# Designing a minibinder for a type-4 uracil-DNA glycosylase

The target is a type-4 uracil-DNA glycosylase from Synergistales.

Target sequence: MDAFSLRQRIEVCEKCELCGMRQQPVIGEGLAECRVMLVGEAPGATEDETGRPFVGRSGNLLCQLIEEAGLSREFFFITNMVKCRPPENRKPTKDELDACRPFLEEQIRLLSPLLIVTAGNTPTQWFLNTRKGVTALRGQYYPWDFEGRKIKIRPLFHPSYLLRNRSREKGRPLHQTLCDLREIASFLK

Starting binder sequence: MRRRRRGEYTPEEAEEEALAGLERFLKLTEGFSKEEIERMMFFYIVGRYPDEVAEEFKERFEELMR

Co-folded model of the target and the binder:
């Protein structure tokens, strides 16, 4: 199975109610230069309109921090837990996450990532099977076994939280996120 | 910038977009092995281009790597 077949299946997918509300699916993009994925929760309004992940205000803030850490968007393959925008940017439901999960799993199989960086509580809690949030979990790598593959998970604050917490002082979320990204930048060197 | 959808490209526009994208892709992948570049090509185009551009990109890439 290859990336073209996966793209076609996502573009026409009707497996959950979100297909009736989206402008277009947001599949993902990036070179994954060091076999690293960045996984967020769901597309927002700008992403739905453009078909590109992490291009709204919050996504742009995270990408700015990525560049400050010496990386680029192309360092990652960037995608979301669900490929379609929930109405009013609500959290995706469990049924929606479950219905879309096979696409994310296929992307993981194709990419064979060494590291998955999770942005926000939804992907973090899903991958780590926990009710703990990013505040408690960030700053560390966690093991994840996927079909016999050993993959590491690194939680980050969701950039929408960073938009409301813009201070760059040490110990504040934005500074902590920049530190986390700098550690990620040296992870595979 | 809004990405064009399937059917919004003339054949000439699809070729132009694919060649520009391929030039950018090759610069971004300088220093990687052929196997790595071939794998990255699929991920680079899967979310960026509609079918007609992606197919043109793949064809031109394969000609170059032949």
């Amino acid at each position: 199975m290859d990336a073209f077949s996966l793209r076609q299946r996502i573009e026409v997918c009707e497996k959950c109610e979100l297909c009736g509300m989206r402008q277009q699916p947001v599949i993902g993009e990036g070179l994954a230069e060091c076999r690293v994925m960045l996984v967020g929760e769901a597309p927002g309004a700008t992403e739905d309109e453009t078909g590109r992940p992490f291009v709204g205000r919050s996504g742009n803030l995270l990408c700015q921090l990525i560049e400050e850490a010496g990386l680029s968007r192309e360092f990652f393959f960037i995608t979301n837990m669900v490929k379609c925008r929930p109405p009013e940017n609500r959290k995706p439901t469990k049924d929606e996450l479950d219905a879309c999960r096979p696409f994310l799993e296929e992307q993981i199989r194709l990419l064979s990532p060494l590291l998955i960086v999770t942005a926000g509580n939804t992907p973090t809690q899903w991958f780590l099977n926990t009710r703990k949030g990013v505040t408690a979990l960030r700053g560390q790598y966690y093991p994840w076994d996927f079909e016999g593959r050993k993959i590491k998970i690194r939680p980050l604050f969701h950039p929408s939280y960073l938009l409301r917490n813009r201070s760059r002082e040490k110990g504040r979320p934005l500074h902590q996120t920049l530190c986390d990204l700098r550690e990620i930048a040296s992870f595979l060197k | 910038m809004r990405r064009r959808r399937r059917g919004e490209y003339t054949p000439e526009e699809a070729e132009e977009e694919a060649l520009a994208g391929l030039e950018r892709f090759l610069k971004l992948t300088e220093g990687f092995s052929k196997e790595e570049i071939e794998r990255m090509m699929f991920f680079y185009i899967v979310g960026r281009y509609p079918d007609e551009v992606a197919e043109e990109f793949k064809e031109r890439f394969e000609e170059l790597m032949r």

All complexes here are computer models, and every binding outcome is a prediction drawn from them, not a measurement.

## Binder helices 1 and 2

What do p.Arg2Leu, p.Thr29Tyr and p.Val46Lys do to the starting binder? Predicted binding is greatly reduced, and the starting design remains the parent. Binder Val46, at the end of helix 2, nestles against target Ala3, Arg7, Ile27 and Phe77, while Thr29 touches target Leu31 and Arg2 makes little contact. The variant has no reliable pose, but lysine plausibly suits neither the nonpolar groups around position 46 nor the nearby positive charge.

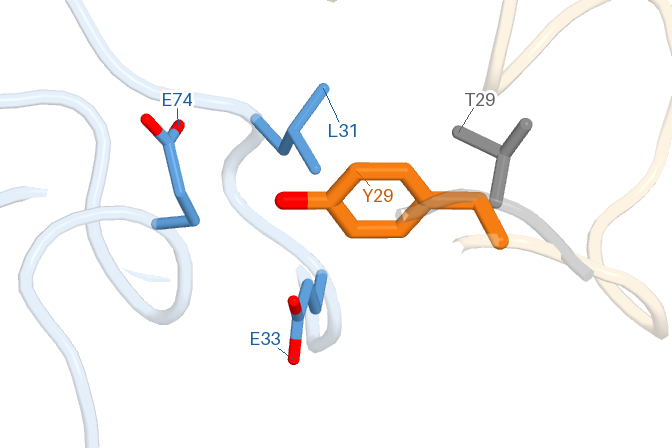
Mutation p.Thr29Tyr is overlaid on the parent's pose near target Leu31, Glu33 and Glu74, with the old side chain gray, the new one orange and target residues blue. Here and below, any dashes link polar atoms that lie close in one sampled model; the text counts only contacts that most of the models share.

How do p.Thr29Ile and p.Lys58Ala fare together? The predicted effect is strongly negative. In the parent, Thr29 in helix 1 meets target Leu31, and Lys58 in helix 3 lies against target Phe4. Losing threonine's hydroxyl or lysine's long carbon chain could matter, but the model cannot place this variant with confidence.

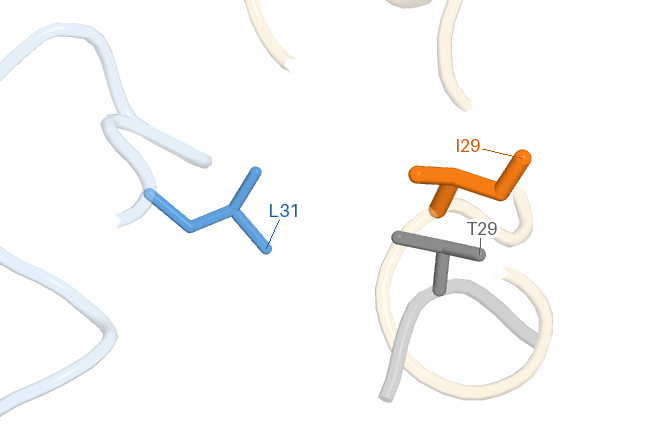
Mutation p.Thr29Ile is shown beside target Leu31.

What follows from p.Val46Ile with p.Asp51Ser? Predicted binding is improved, and this variant becomes the parent. Binder Ile46 keeps valine's four partners, and its backbone now hydrogen-bonds to target Arg7, while Ser51 in helix 3 gives up aspartate's salt bridge to that arginine. Binder Phe43 and Gly47 gain backbone-to-backbone hydrogen bonds with target Gly30 and Gly28, respectively, and Tyr44 reaches target Glu74. Helix 2 seems to seat more closely, though neither mutation can take the credit alone.

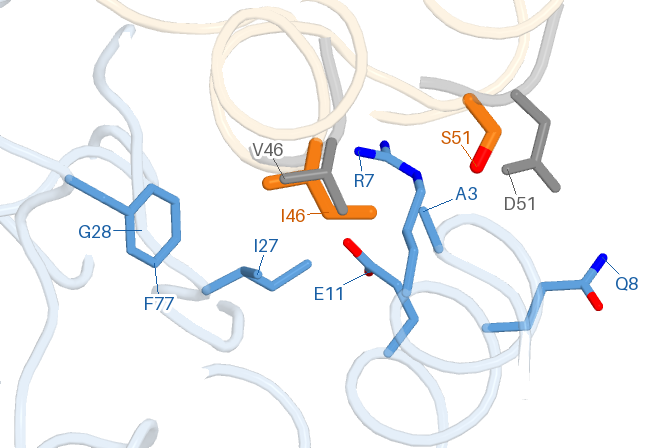
Mutations p.Val46Ile and p.Asp51Ser appear with target Ala3, Arg7, Ile27 and Phe77.

What happens with p.Arg2Lys, p.Tyr44Asn and p.Ile46Tyr? By the model, the variant is far less likely to bind, and its position is unresolved. The parent's Arg2 touches target Glu49, and Tyr44 spans target Leu31 and Glu74. Asparagine removes that broad ring, while tyrosine may be too bulky for the space Ile46 fills beside target Ile27 and Phe77.

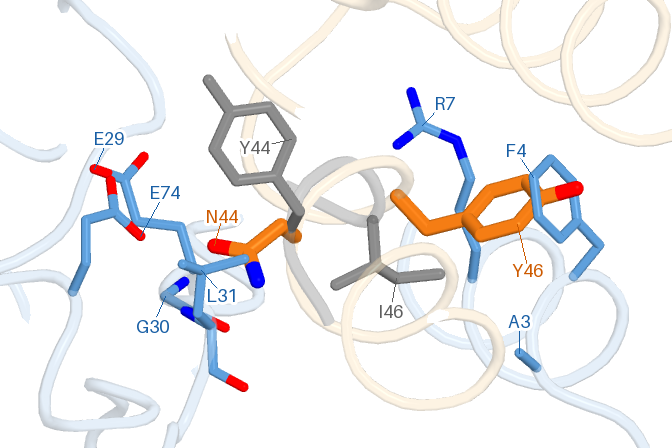
Mutations p.Tyr44Asn and p.Ile46Tyr are overlaid on the parent's pose near target Arg7, Leu31 and Glu74.

## The binder's connecting loops and helix 3

How does the parent respond to p.Arg6Pro, p.Phe32Tyr and p.Ala54Leu? The combination is predicted to be highly beneficial, and all three mutations are carried forward. In helix 3, Ala54 only grazes target Phe4 and Arg7, whereas the longer leucine rests against both. Binder Ile46 also reaches target Phe4, and Ser51 hydrogen-bonds to target Arg7. Loop residue 32 still meets target Glu33, and binder position 6 has no lasting contact either way. Fuller packing around leucine is a plausible cause, although it is not tested alone.

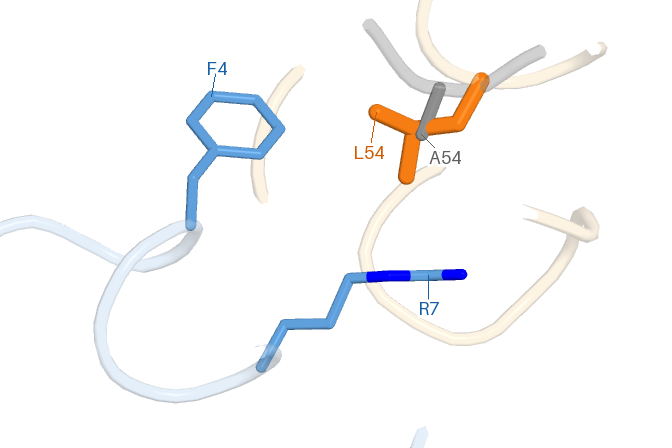
Mutation p.Ala54Leu is shown with target Phe4 and Arg7.

What comes of p.Tyr32Phe, p.Gly47Leu and p.Leu54Asn? Predicted binding is sharply reduced, with no dependable complex. The parent's Gly47, just past helix 2, bonds backbone to backbone with target Gly28, an approach that leucine could obstruct. Asparagine also offers less nonpolar surface to target Phe4 and Arg7, and the binder's ring beside target Glu33 loses its hydroxyl.

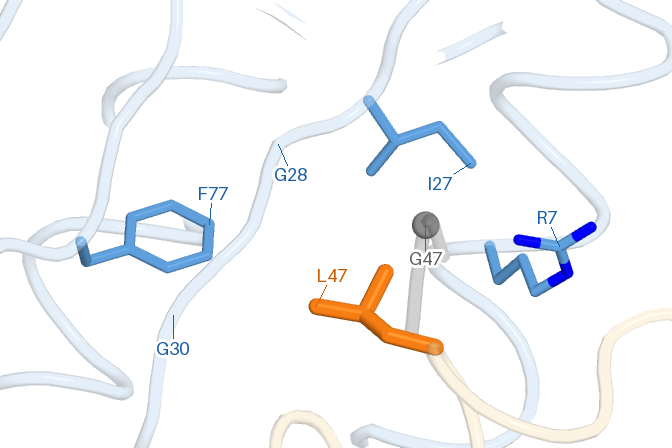
Mutation p.Gly47Leu appears among target Arg7, Ile27, Gly28, Gly30 and Phe77.

What if p.Phe43Ala accompanies p.Gly47Ala? The pair is predicted to be strongly deleterious, and the binder shifts. The parent's Phe43 extends from helix 2 to target Phe77, Leu110 and Leu111, whereas alanine reaches only target Ala32 and Phe77. Binder Ala47 contacts target Arg7 and Phe77, but the backbone bonds to target Gly28 and Gly30 disappear. Binder Phe25 and Leu28 also leave target Leu31, and Phe42 leaves target Phe4. New contacts elsewhere apparently cannot compensate.

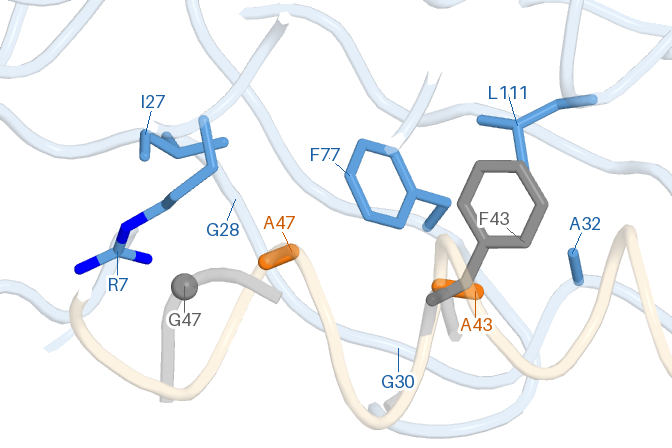
Mutations p.Phe43Ala and p.Gly47Ala are drawn with target Gly28, Gly30, Phe77 and Leu111.

Where do p.Tyr32Lys, p.Phe43Leu and p.Tyr49Thr lead? The model finds binding much less likely and settles on no clear pose. In the parent's loops, Tyr32 lies against target Glu33, and the Tyr49 backbone bonds to target Arg7. Leucine may cover target Phe77, Leu110 and Leu111 less fully than Phe43 does, but removing three rings at once obscures the cause.

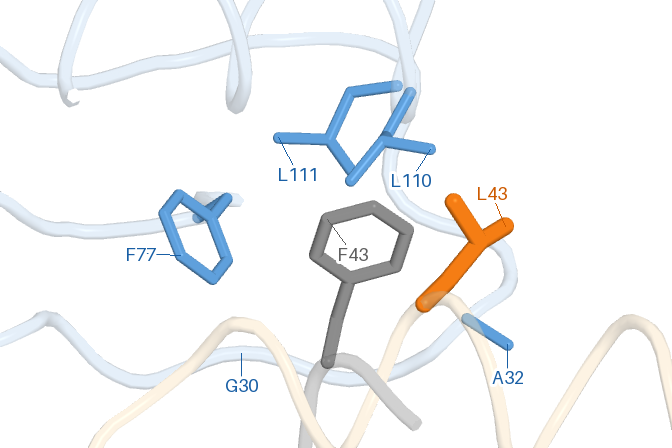
Mutation p.Phe43Leu is shown near target Phe77, Leu110 and Leu111.

What is the effect of p.Phe25Tyr with p.Leu54Ile? Predicted binding is reduced. Both binder positions keep their partners: target Leu31 for residue 25 in helix 1, and target Phe4 and Arg7 for residue 54. However, binder Leu28 loses target Leu31, and Arg39 loses a hydrogen bond to the backbone of target Ala32. The added hydroxyl or altered branching may nudge the helices out of place.

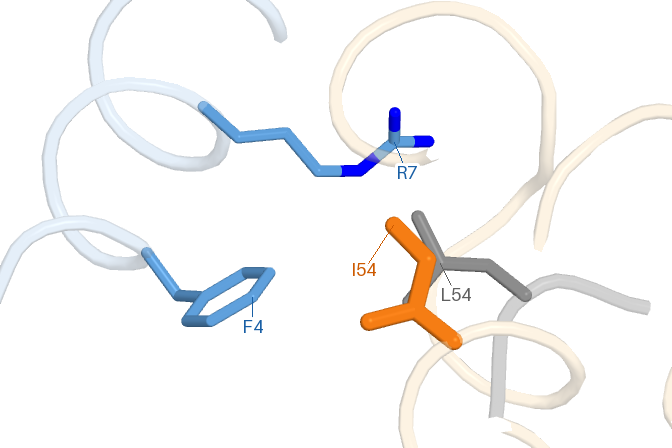
Mutation p.Leu54Ile appears beside target Phe4 and Arg7.

How do the loop mutations p.Gly47Ala and p.Tyr49Met fare? Their predicted effect is very negative, and no trustworthy pose emerges. The parent uses its backbone at both positions, bonding to target Gly28 and Arg7, respectively. As with the earlier Gly47 replacements, an added side chain may crowd the target or strain the turn.

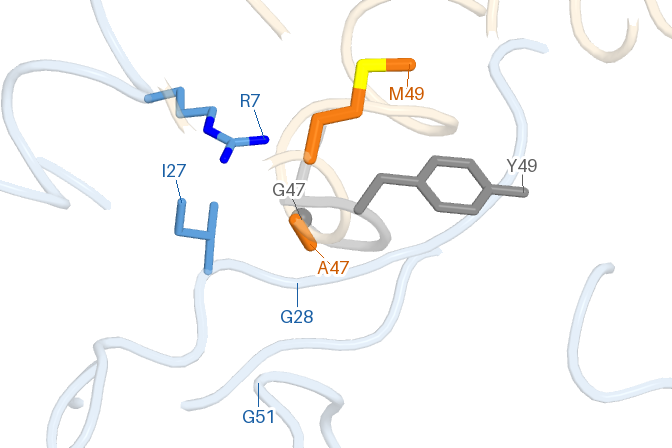
Mutations p.Gly47Ala and p.Tyr49Met are drawn with target Arg7, Ile27, Gly28 and Gly51.

## The surfaces around target Leu31 and Phe4

What do p.Phe25Asp, p.Leu28His and p.Ile46Asn bring? Predicted binding is greatly reduced. The parent's Phe25 and Leu28 cover target Leu31, while Ile46 sits among target Phe4, Arg7, Ile27 and Phe77. The new contacts are uncertain, but polar replacements would probably shed water there without finding enough hydrogen bonds in return.

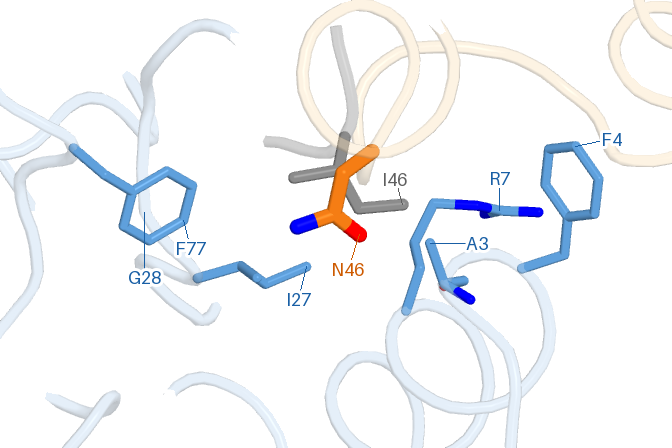
Mutation p.Ile46Asn is shown among target Phe4, Arg7, Ile27 and Phe77.

And p.Phe42Leu, p.Ile45Phe and p.Ile46Glu, all in helix 2? They are predicted to be severely deleterious, leaving no convincing pose. Binder Phe42 and Ile45 both touch target Phe4 in the parent, so reshaping them may spoil the fit. Glutamate could in principle pair with target Arg7, but burying its charge beside target Ile27 and Phe77 is probably costly.

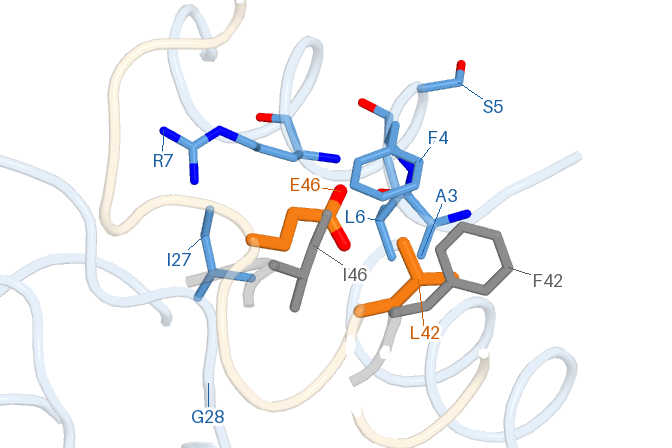
Mutations p.Ile46Glu and p.Phe42Leu are overlaid on the parent's pose near target Ala3, Phe4, Arg7 and Ile27.

What results from p.Arg5Ala, p.Pro50Leu and p.Lys58Gln? Binding becomes far less likely by the model, which cannot position the variant reliably. The parent's Arg5 hydrogen-bonds to target Gln23, Pro50 brushes target Arg7, and Lys58 leans on target Phe4. Alanine has no side-chain hydrogen-bonding group, and losing proline may loosen the loop before helix 3. As before, the Lys58 mutation is not isolated.

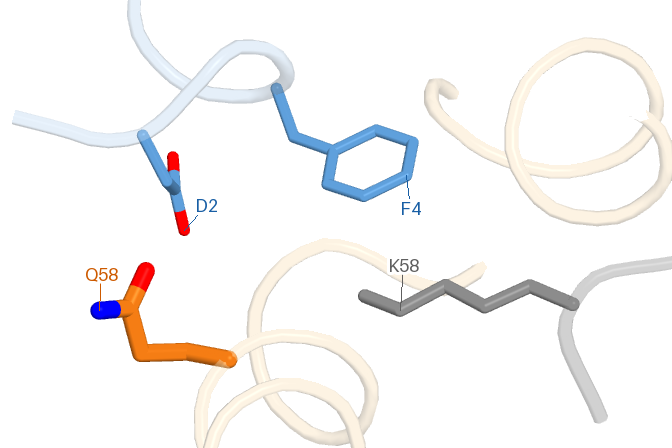
Mutation p.Lys58Gln is overlaid on the parent's pose beside target Asp2 and Phe4.

How about p.Tyr32Met, p.Phe42Tyr and p.Leu54Glu? The predicted effect is strongly negative, with no well-defined complex. In the parent, Tyr32 meets target Glu33, while Phe42 and Leu54 both contact target Phe4. Bringing a hydroxyl and a carboxylate toward that nonpolar ring may outweigh any attraction between glutamate and target Arg7.

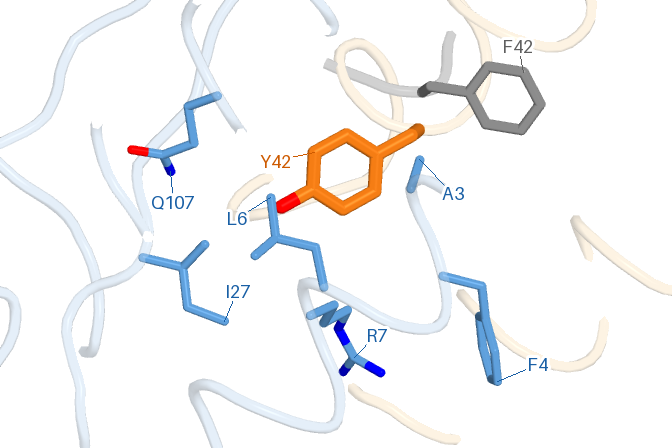
Mutation p.Phe42Tyr appears with target Ala3, Phe4, Leu6 and Arg7.

## The binder's loop arginines and Leu28

What happens when p.Arg3Gln joins p.Leu28Ile? Predicted binding is much reduced. Binder Arg3, in the N-terminal loop, touches target Thr50, but glutamine finds no stable partner, and Ile28 only skims target Leu31. The binder also loses the contacts of Arg39, Phe42 and Tyr44 with target Ala32, Phe4 and Glu74, respectively. New hydrogen bonds from Ser51 to target Glu11 seem insufficient to offset these losses.

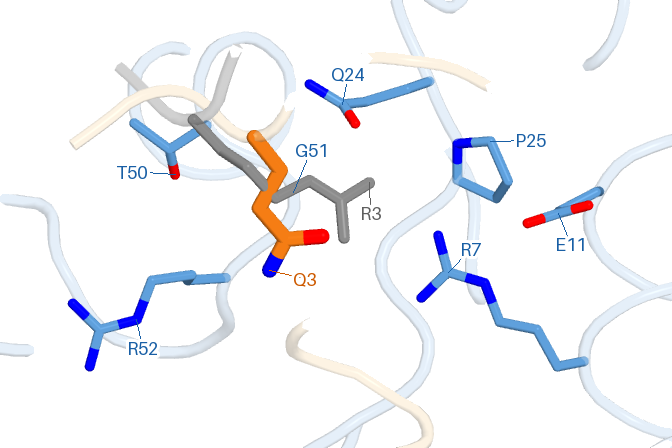
Mutation p.Arg3Gln is shown near target Gln24, Thr50, Gly51 and Arg52.

What about p.Arg3Ser and p.Leu28Phe at the same positions? This pair is predicted to be highly deleterious, and its placement is uncertain. Serine may be too short to reach target Thr50, while phenylalanine may crowd target Leu31, where the parent's leucine fits.

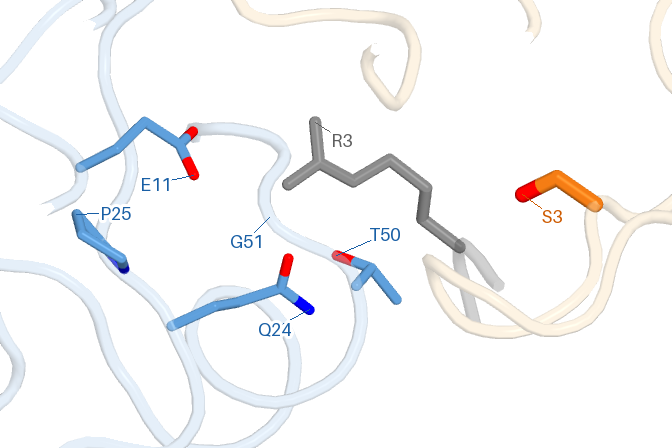
Mutation p.Arg3Ser is overlaid on the parent's pose near target Gln24, Thr50 and Gly51.

How do p.Arg5Asn, p.Ile46Gln and p.Arg48Leu affect the parent? The variant is much less likely to bind, by the model, and lacks a credible pose. Binder Arg48, in the loop after helix 2, forms salt bridges with target Glu29 and Glu74 that leucine cannot make. Glutamine would put a polar amide near target Ile27 and Phe77, and the shorter Asn5 may miss target Gln23.

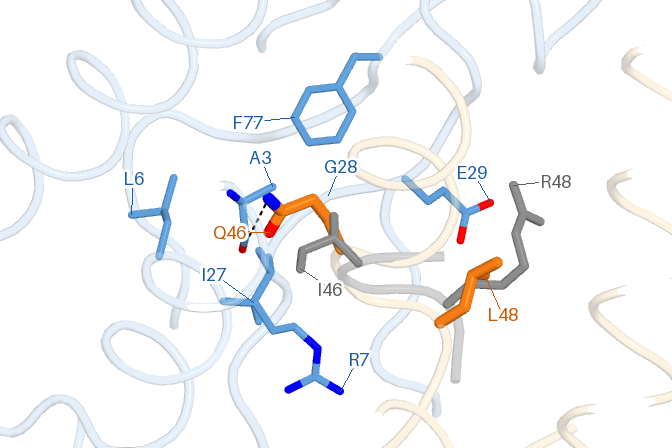
Mutations p.Ile46Gln and p.Arg48Leu are drawn with target Arg7, Ile27, Glu29 and Phe77.

What do p.Leu28Gln, p.Phe43Gly and p.Arg48Tyr produce? Predicted binding is sharply reduced, and the new contacts cannot be assigned. The mutations remove a nonpolar partner of target Leu31, the ring against target Phe77, Leu110 and Leu111, and the charge paired with target Glu29 and Glu74. Glycine may also destabilize helix 2.

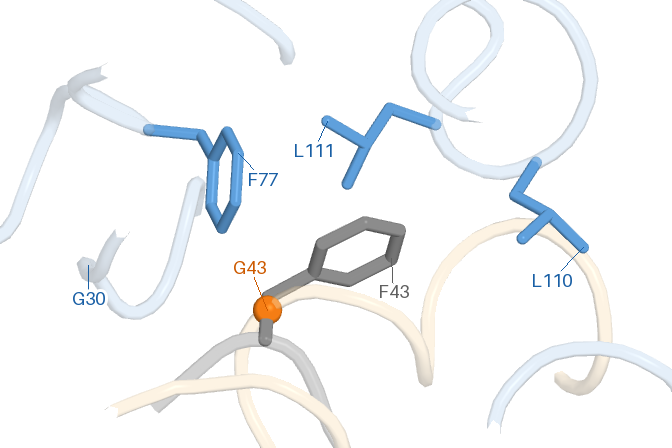
Mutation p.Phe43Gly appears with target Gly30, Phe77, Leu110 and Leu111.

## The whole interface

The best design carries p.Arg6Pro, p.Phe32Tyr, p.Val46Ile, p.Asp51Ser and p.Ala54Leu. Its interface is confidently modeled, and predicted binding is greatly improved over the start.

Final binder sequence: MRRRRPGEYTPEEAEEEALAGLERFLKLTEGYSKEEIERMMFFYIIGRYPSEVLEEFKERFEELMR

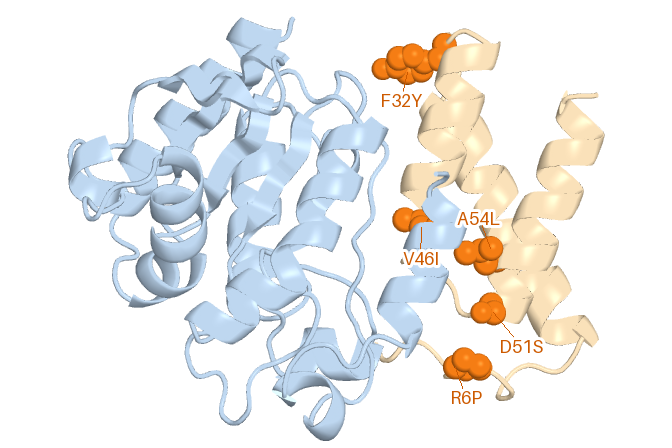
The final complex shows the target in pale blue, the binder in pale orange and side chains that differ from the start as orange spheres.

Because mutations always come in groups, preferences at single positions are inferences. The predictions favor a nonpolar face on binder helix 2, with Phe43 against target Phe77, Leu110 and Leu111, and Ile46 against target Phe4, Arg7, Ile27 and Phe77. They favor surrounding target Phe4 with binder Phe42, Ile45, Leu54 and Lys58, and covering target Leu31 with binder Phe25, Leu28, Thr29, Met40 and Tyr44.

Around that packing, they favor binder Gly47 for a close backbone approach to target Gly28, a small polar Ser51 beside target Arg7, and a positive Arg48 for target Glu29 and Glu74, with binder Arg3, Arg5 and Tyr32 retained in the loops. They weigh against polar, charged or aromatic residues at binder position 46, polar ones at 54, smaller ones at 43, and adding a side chain at 47.